# Fitting a helical minibinder to a mixed surface on TsaE

This site posed two chemical demands at once. Acidic side chains, which are costly to strip of water without a polar partner, lay beside a nonpolar patch of leucine, proline, phenylalanine and isoleucine. The target was the tRNA threonylcarbamoyladenosine biosynthesis protein TsaE from Polynucleobacter, and the binder was a 75-residue helical miniprotein. All structures and binding outcomes here were computed, so experiments might tell a different story.

Target sequence: MPILSNSIPIHWNTELDCENLASTLGTGLRTHLQTCPIIHIWLVGDLGTGKTTFVRYLLRSLGFLGKVKSPTYNLCEPYQLSIDNHLYDFHHFDLYRMNSPTEWEEAGFKDILTNAGVCLIEWPEIAQGTLPTPDIIFTLSYDSESSRTVTISAGSDSGQLLLKGITNQE

Starting binder: QGRAARLMDILVNYRARRYEDQLRRGDRRRYRRRIRRAVRRRLRRLDLSPEARREAIRHLERSARRIVREIAAAR

The two are predicted to dock like this:
Amino acid sequence: MPILSNSIPIHWNTELDCENLASTLGTGLRTHLQTCPIIHIWLVGDLGTGKTTFVRYLLRSLGFLGKVKSPTYNLCEPYQLSIDNHLYDFHHFDLYRMNSPTEWEEAGFKDILTNAGVCLIEWPEIAQGTLPTPDIIFTLSYDSESSRTVTISAGSDSGQLLLKGITNQE
Amino acid sequence: QGRAARLMDILVNYRARRYEDQLRRGDRRRYRRRIRRAVRRRLRRLDLSPEARREAIRHLERSARRIVREIAAAR
Repeated sequence: MPILSNSIPIHWNTELDCENLASTLGTGLRTHLQTCPIIHIWLVGDLGTGKTTFVRYLLRSLGFLGKVKSPTYNLCEPYQLSIDNHLYDFHHFDLYRMNSPTEWEEAGFKDILTNAGVCLIEWPEIAQGTLPTPDIIFTLSYDSESSRTVTISAGSDSGQLLLKGITNQE
Repeated sequence: QGRAARLMDILVNYRARRYEDQLRRGDRRRYRRRIRRAVRRRLRRLDLSPEARREAIRHLERSARRIVREIAAAR
């Protein structure tokens, strides 16, 4: 594991807080994708903490107008977004129901991790050891039924650029 | 049994989502055929026995018909 310095906690009291954080990450991606063409984002947290909702808000903040479907059953949902007149592939993975690491290799998804674009991975711990080091990690934990703490950690120089944009918005 | 069916669902869904707009506009037959061809190409790259490959192809047809219908109907 790379050293993950600068863990930053953010408290969510409402869904608007989730949307605001997702939009701030979206701004960071708009700023940096041309120079950081491969971005891996981990979303860690128990069922119902808001991982898929966060992804929906992120994609919408980047201009995706379609339906965002949970990838829980199909492992991966792909999106192509136009950001500043460039096309970027976004892949939303959910590994909760993955039976073995060979399943995503057989599906050809391991190659996607090395291609230009953004990978958003829910439940990455299920494939830990087979995934490359993430650029940035969002860890969602319950404080109560209605509130969450989101801890954000950077795992690369690119992740630190994204994190810096988030902390400047606090 | 479940392994081959699940793999076909995964592969078909991934490719079908890339044609979502075309499928909603009613080009089901054209794009279902493209999806099946792409998945068969992927299966040839896997080290499967002939029997396992035939089983996967049987599941491919069922997965493609179901998933294309679901995407085309979702509006």

At the start, binder helix 1 made most of the interface. Its Arg3 and Arg6 paired with target Glu106 and Glu103, its Ile10 and Tyr14 covered the nonpolar patch, and its Asn13 and Arg17 met target Glu77. Helix 2 contributed Arg42 and Leu46 near target Glu106. Each trial applied one or more swaps to the baseline, meaning the best design up to that point.

## The contact faces of helices 1 and 2

Trial 1 combined Leu7Met, Asn13Gln and Leu46Tyr, and predicted binding was greatly reduced. Both binder leucines had rested against target Glu106, while Asn13 had touched target Asn74 and hydrogen-bonded to Glu77. The variant could not be placed reliably on the target. Longer side chains may have crowded the interface, but no single swap could be blamed.

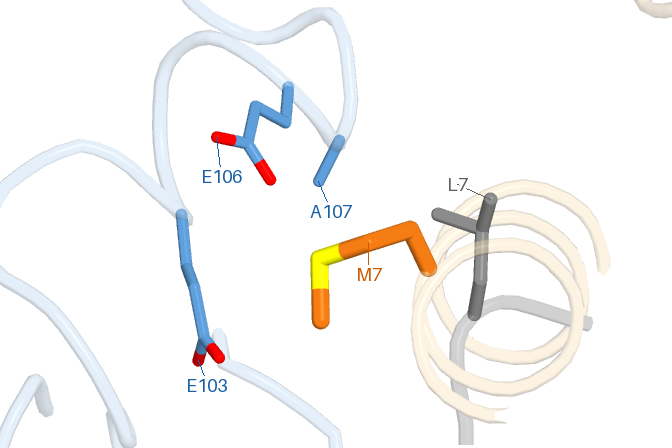
Leu7Met is shown with the old side chain in gray, the new one in orange, and target Glu103, Glu106 and Ala107 in blue. Here and below, any dashes link polar atoms that lie close in one sampled model; a bond that most other predictions lack is treated as absent in the text.

In trial 2, Arg3Leu, Tyr14Phe and Leu46Phe gave a much poorer predicted binder. Binder Arg3 had hydrogen-bonded to target Thr102 and formed a salt bridge with Glu106, and binder Tyr14 had hydrogen-bonded to target His91. Their replacements lacked the polar groups for those bonds, while position 46 gained bulk. With no dependable model of the complex, these possible costs could not be separated.

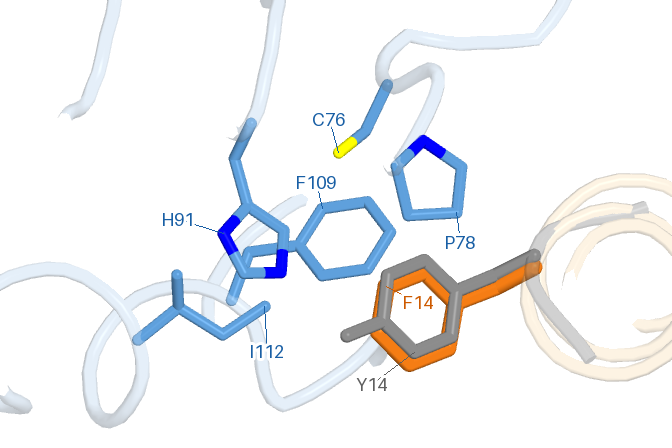
Tyr14Phe is overlaid on the baseline pose among target Cys76, Pro78, His91, Phe109 and Ile112.

Trial 3 introduced Leu7Ala, Leu11Phe and Tyr14Glu, which sharply reduced predicted binding. The binder leucines had touched target Glu106 and Ala107, and the tyrosine had nestled among target Cys76, Pro78, His91, Phe109 and Ile112. No clear binding arrangement emerged. A carboxylate in that largely nonpolar pocket was a plausible cause, although the other swaps could also have disturbed packing.

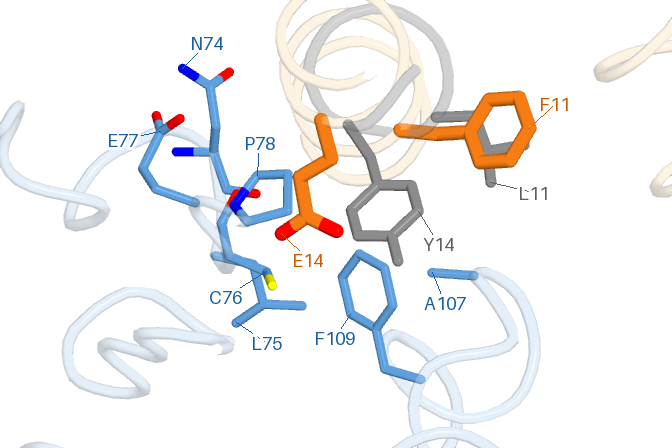
Tyr14Glu and Leu11Phe are superimposed on the baseline pose near target Cys76, Pro78, Ala107 and Phe109.

## Polar contacts at target Asn74, Glu77 and Glu103

Trial 4 made the single swap Asn13Ser in helix 1, and predicted binding was reduced. Serine still touched target Asn74 but lost the hydrogen bond to Glu77. Binder Leu7 and Ile10 also lost contact with target Glu106 and Asn74, respectively. Gains elsewhere, including a salt bridge from binder Arg45 to target Asp111, apparently did not compensate.

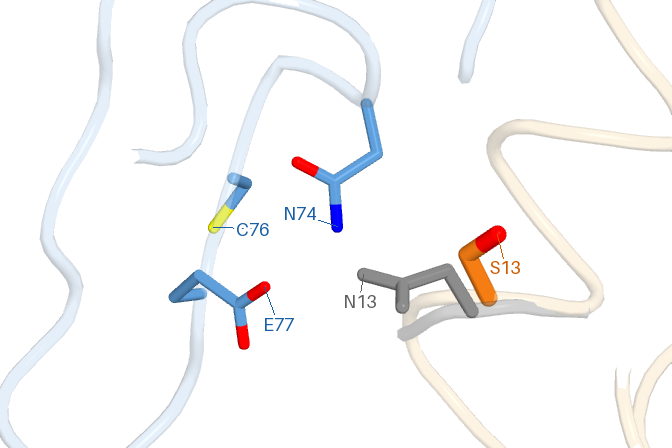
Asn13Ser appears beside target Asn74, Cys76 and Glu77.

With Arg6Asn, trial 5 produced a far poorer predicted binder. The arginine had formed a salt bridge with target Glu103 and hydrogen bonds to the backbone of Tyr73 and Arg97. Asparagine merely grazed target Asn99, and binder residues 7, 10 and 11 lost some packing. A short, neutral amide seemed unable to replace a long, positively charged side chain here.

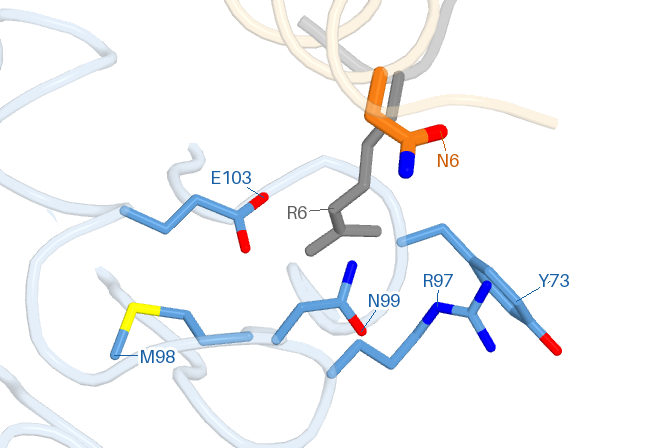
Arg6Asn is drawn with target Tyr73, Arg97, Asn99 and Glu103.

Asn13Val, in trial 6, left predicted binding essentially unchanged. Like serine, valine kept the contact with target Asn74 and gave up the hydrogen bond to Glu77, so that bond alone could not explain trial 4. Valine's greater bulk may have helped, as may a new salt bridge between binder Glu20 and target Lys69. The starting design remained the baseline.

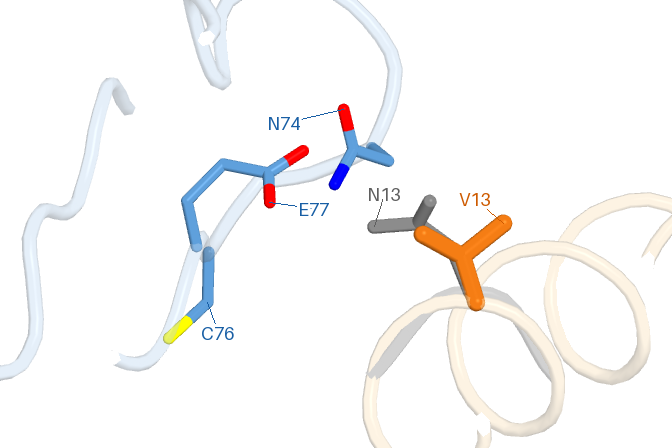
Asn13Val is shown next to target Asn74, Cys76 and Glu77.

## The patch around target Leu75 and Phe109

Trial 7 brought together Leu7Tyr, Ile10Val and Tyr14Phe, and predicted binding was strongly reduced. Binder Ile10 had lain against target Asn74, Leu75 and Phe109. The swaps trimmed that side chain, put a bulky ring where leucine had met target Glu106, and removed the hydroxyl that bonded to target His91. The variant's position on the target was uncertain. Tyr14Phe had also featured in trial 2, which cast suspicion on it without isolating its effect.

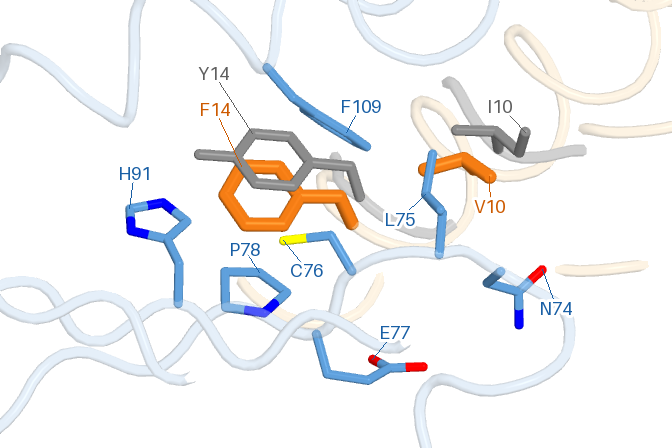
Tyr14Phe and Ile10Val are laid onto the baseline pose near target Asn74, Leu75, His91 and Phe109.

Trial 8 brought together Ile10Leu, Arg15Phe and Glu61Gln, and predicted binding was improved. Binder Leu10 stayed against target Asn74 and Leu75 but touched Glu103 in place of Phe109. Positions 15, in helix 1, and 61, in helix 3, had no lasting target contact before or after. Among other shifts, binder Arg6 lost its bond to the backbone of target Arg97. Leucine generally suits a helix better than isoleucine does, but the gain could not be assigned to one swap. All three entered the new baseline.

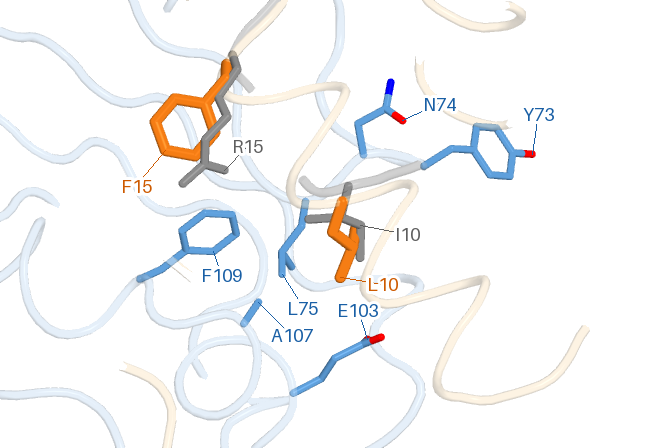
Ile10Leu and Arg15Phe are shown with target Asn74, Leu75, Glu103 and Phe109.

Arg3Glu, Arg6Phe and Leu10Glu made the trial 9 variant a much poorer predicted binder. The binder arginines had paired with target Glu106 and Glu103, and Leu10 had covered target Leu75. The model found no trustworthy placement. Removing positive charges while adding negative ones probably turned attraction to this acidic surface into repulsion.

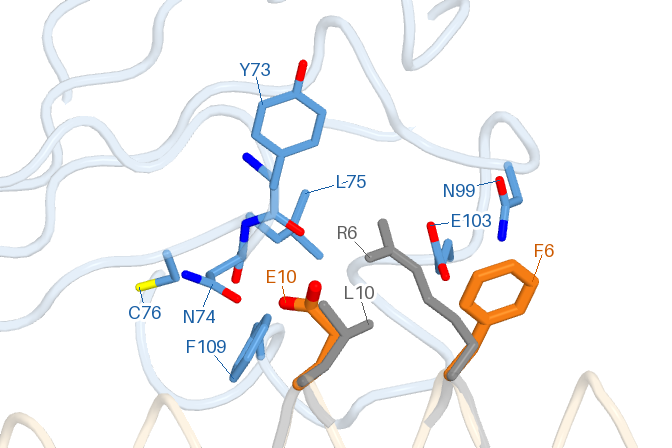
Leu10Glu and Arg6Phe are overlaid on the baseline pose beside target Tyr73, Leu75, Glu103 and Phe109.

After Leu10Val in trial 10, predicted binding was about the same. Valine retained target Leu75, lost Asn74 and Glu103, and picked up Phe109. The position appeared to accept several branched nonpolar side chains, which made valine a less likely culprit in trial 7. The baseline kept leucine.

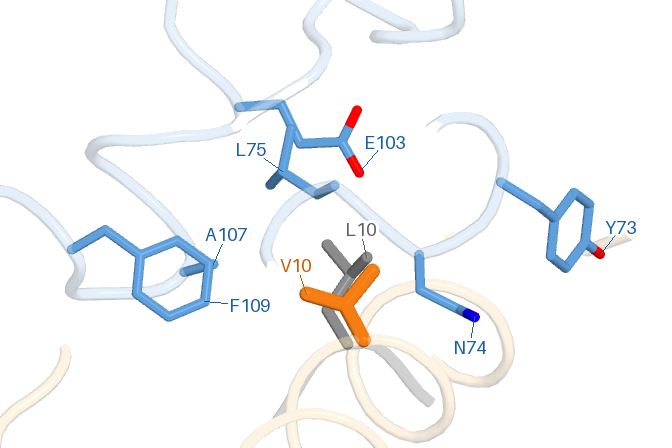
Leu10Val is drawn among target Asn74, Leu75, Glu103 and Phe109.

## The acidic stretch from target Glu103 to Glu106

Trial 11 placed Leu48Glu in helix 2 and yielded a better predicted binder. Neither side chain made a persistent target contact, so the effect was presumably indirect. Binder Leu10 gained contact with target Phe109, and binder Arg53 gained a hydrogen bond to the backbone of target Glu105. Binder Asn13 switched its hydrogen bond from target Glu77 to Asn74, while binder Arg42 released the backbone of target Gly108. The helices may have settled differently, though the contacts did not reveal why. This variant became the baseline.

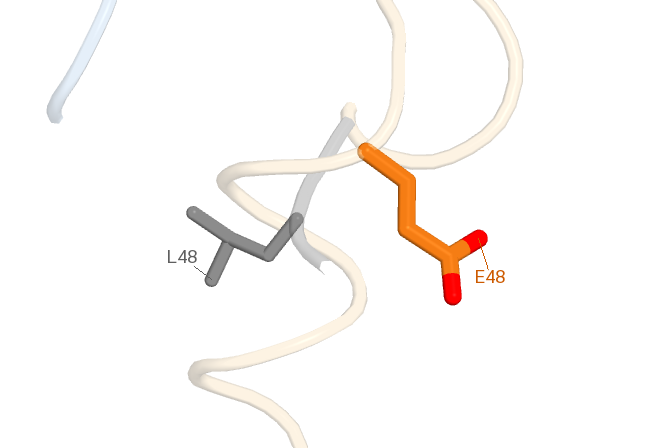
Leu48Glu is shown with no target residue near enough to draw.

In trial 12, Leu7Arg left predicted binding roughly unchanged. Arginine preserved leucine's packing against target Glu106 and Ala107 and added a salt bridge to Glu106. However, binder Arg3 lost its own bridge to that glutamate, suggesting that one charge partner had simply replaced another. Binder Arg6 also lost its bond to the backbone of target Tyr73. The swap was not carried forward.

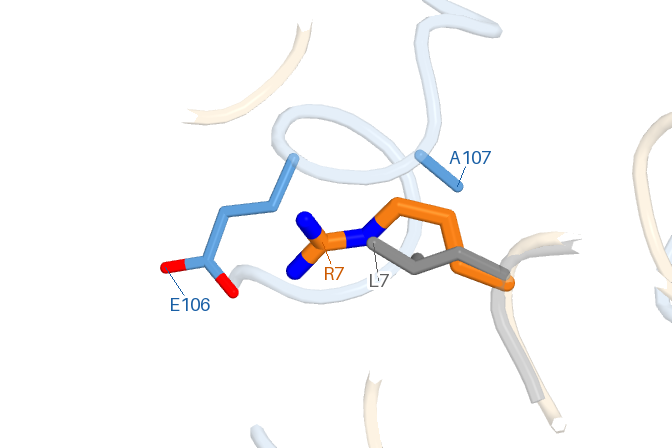
Leu7Arg appears beside target Glu106 and Ala107.

Trial 13 tested Arg6Gln, which greatly reduced predicted binding. Glutamine hydrogen-bonded to target Glu103, but the salt bridge and the bond to the Tyr73 backbone were gone. Since that backbone bond had disappeared with little net effect in trial 12, the missing charge was the likelier cause. The same reading fitted asparagine in trial 5.

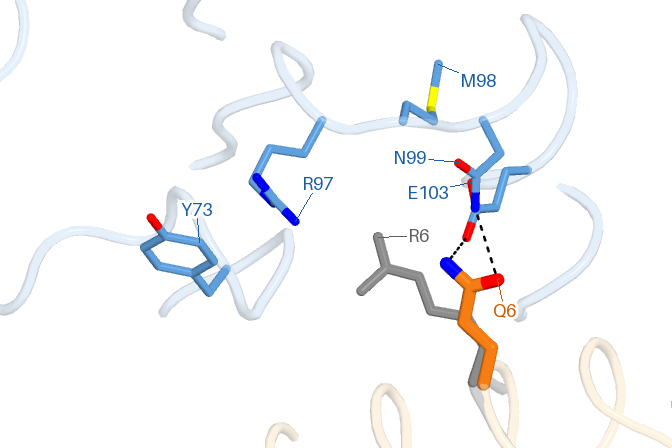
Arg6Gln is shown with target Tyr73, Arg97, Asn99 and Glu103.

Gln1Pro, Leu7Arg and Asn13Asp came together in trial 14, with no appreciable change in predicted binding. Position 1, at the binder's tip, held no stable target contact either way. Binder Arg7 again paired with target Glu106, while binder Asp13 touched target Asn74 without the earlier hydrogen bond. The swaps may have been individually neutral or may have offset one another, and none was kept.

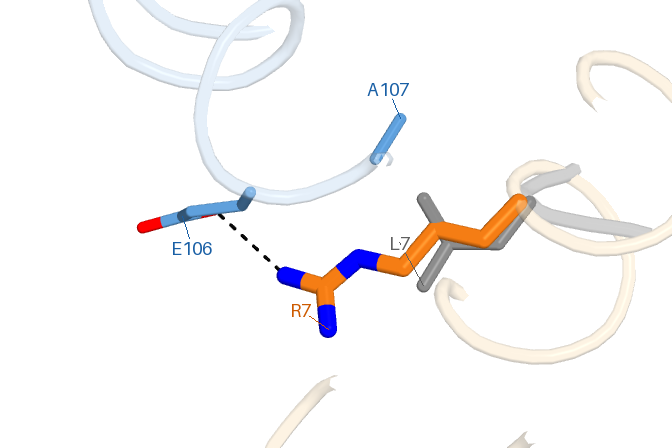
Leu7Arg from this combination is drawn with target Glu106 and Ala107.

## The strand surface around target Pro78 and Gln80

Trial 15 made Gln22Arg, farther along helix 1, and predicted binding stayed about level. Glutamine had made no consistent target contact, and arginine only brushed target Gln80. Extra positive charge seemed to offer little without an acidic partner, and the baseline stood.

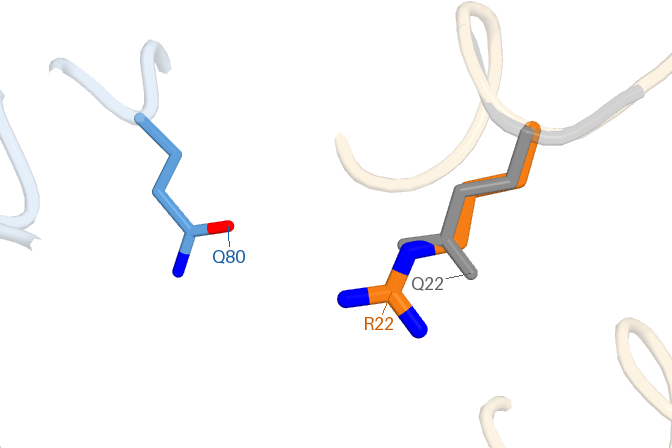
Gln22Arg is shown near target Gln80.

In trial 16, Tyr14Leu gave a far poorer predicted binder. Tyrosine had filled the space among target Cys76, Pro78, His91, Phe109 and Ile112 while hydrogen-bonding to His91. With leucine, the complex could no longer be modelled with confidence. Nonpolar character alone appeared insufficient: the pocket probably needed the broad ring, its hydroxyl or both, consistent with the combinations that put phenylalanine or glutamate here.

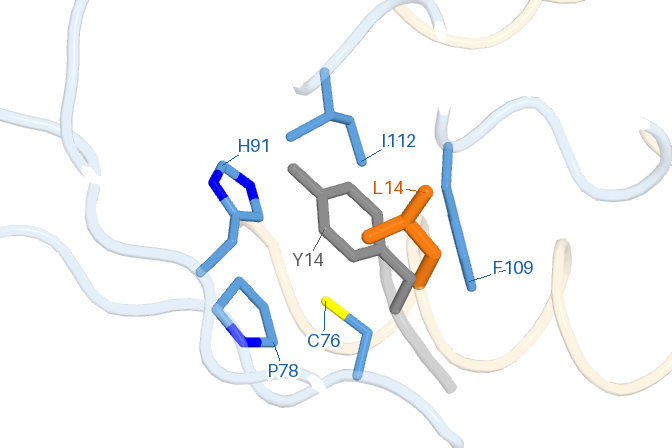
Tyr14Leu is drawn among target Cys76, Pro78, His91, Phe109 and Ile112.

## The interface as a whole

The best design came from trial 11 and carried Ile10Leu, Arg15Phe, Leu48Glu and Glu61Gln. It was a far better predicted binder than the start, with a confidently modelled interface.

Final binder: QGRAARLMDLLVNYFARRYEDQLRRGDRRRYRRRIRRAVRRRLRRLDESPEARREAIRHLQRSARRIVREIAAAR

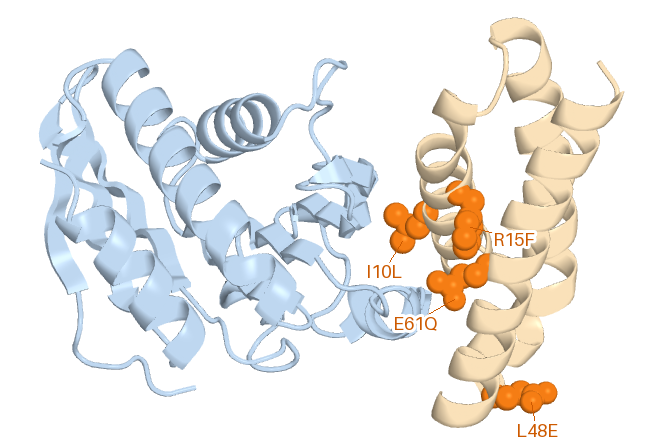
The final complex is shown with the target in pale blue, the binder in pale orange, and side chains that differ from the start as orange spheres.

Helix 1 still carried most of the interface, but its support now came from helix 3 in place of helix 2. Binder Arg53 bonded to the backbone of target Glu105 and paired with Asp111. Binder Arg54 also touched target Asp111, and binder Ile57 lay against target Gly108, Asp111 and Ile112. These helix 3 positions were never varied.

The predictions most clearly favored two binder anchors: arginine at position 6, with the reach and charge to meet target Glu103, and tyrosine at position 14, in the pocket beside target His91. Between them, they favored a branched nonpolar residue at position 10, over target Leu75 and Phe109. Binder position 7 accepted leucine or arginine, and position 13 accepted asparagine or valine. Binder Arg3, Arg17 and Arg18 added salt bridges to target Glu106, Glu77 and Asp89, although their individual worth was untested.

The predictions argued against neutral amides at binder position 6, serine at 13 and replacing the tyrosine at 14. On the weaker evidence of combined swaps, they also disfavored acidic residues facing the target's glutamates or its nonpolar patch.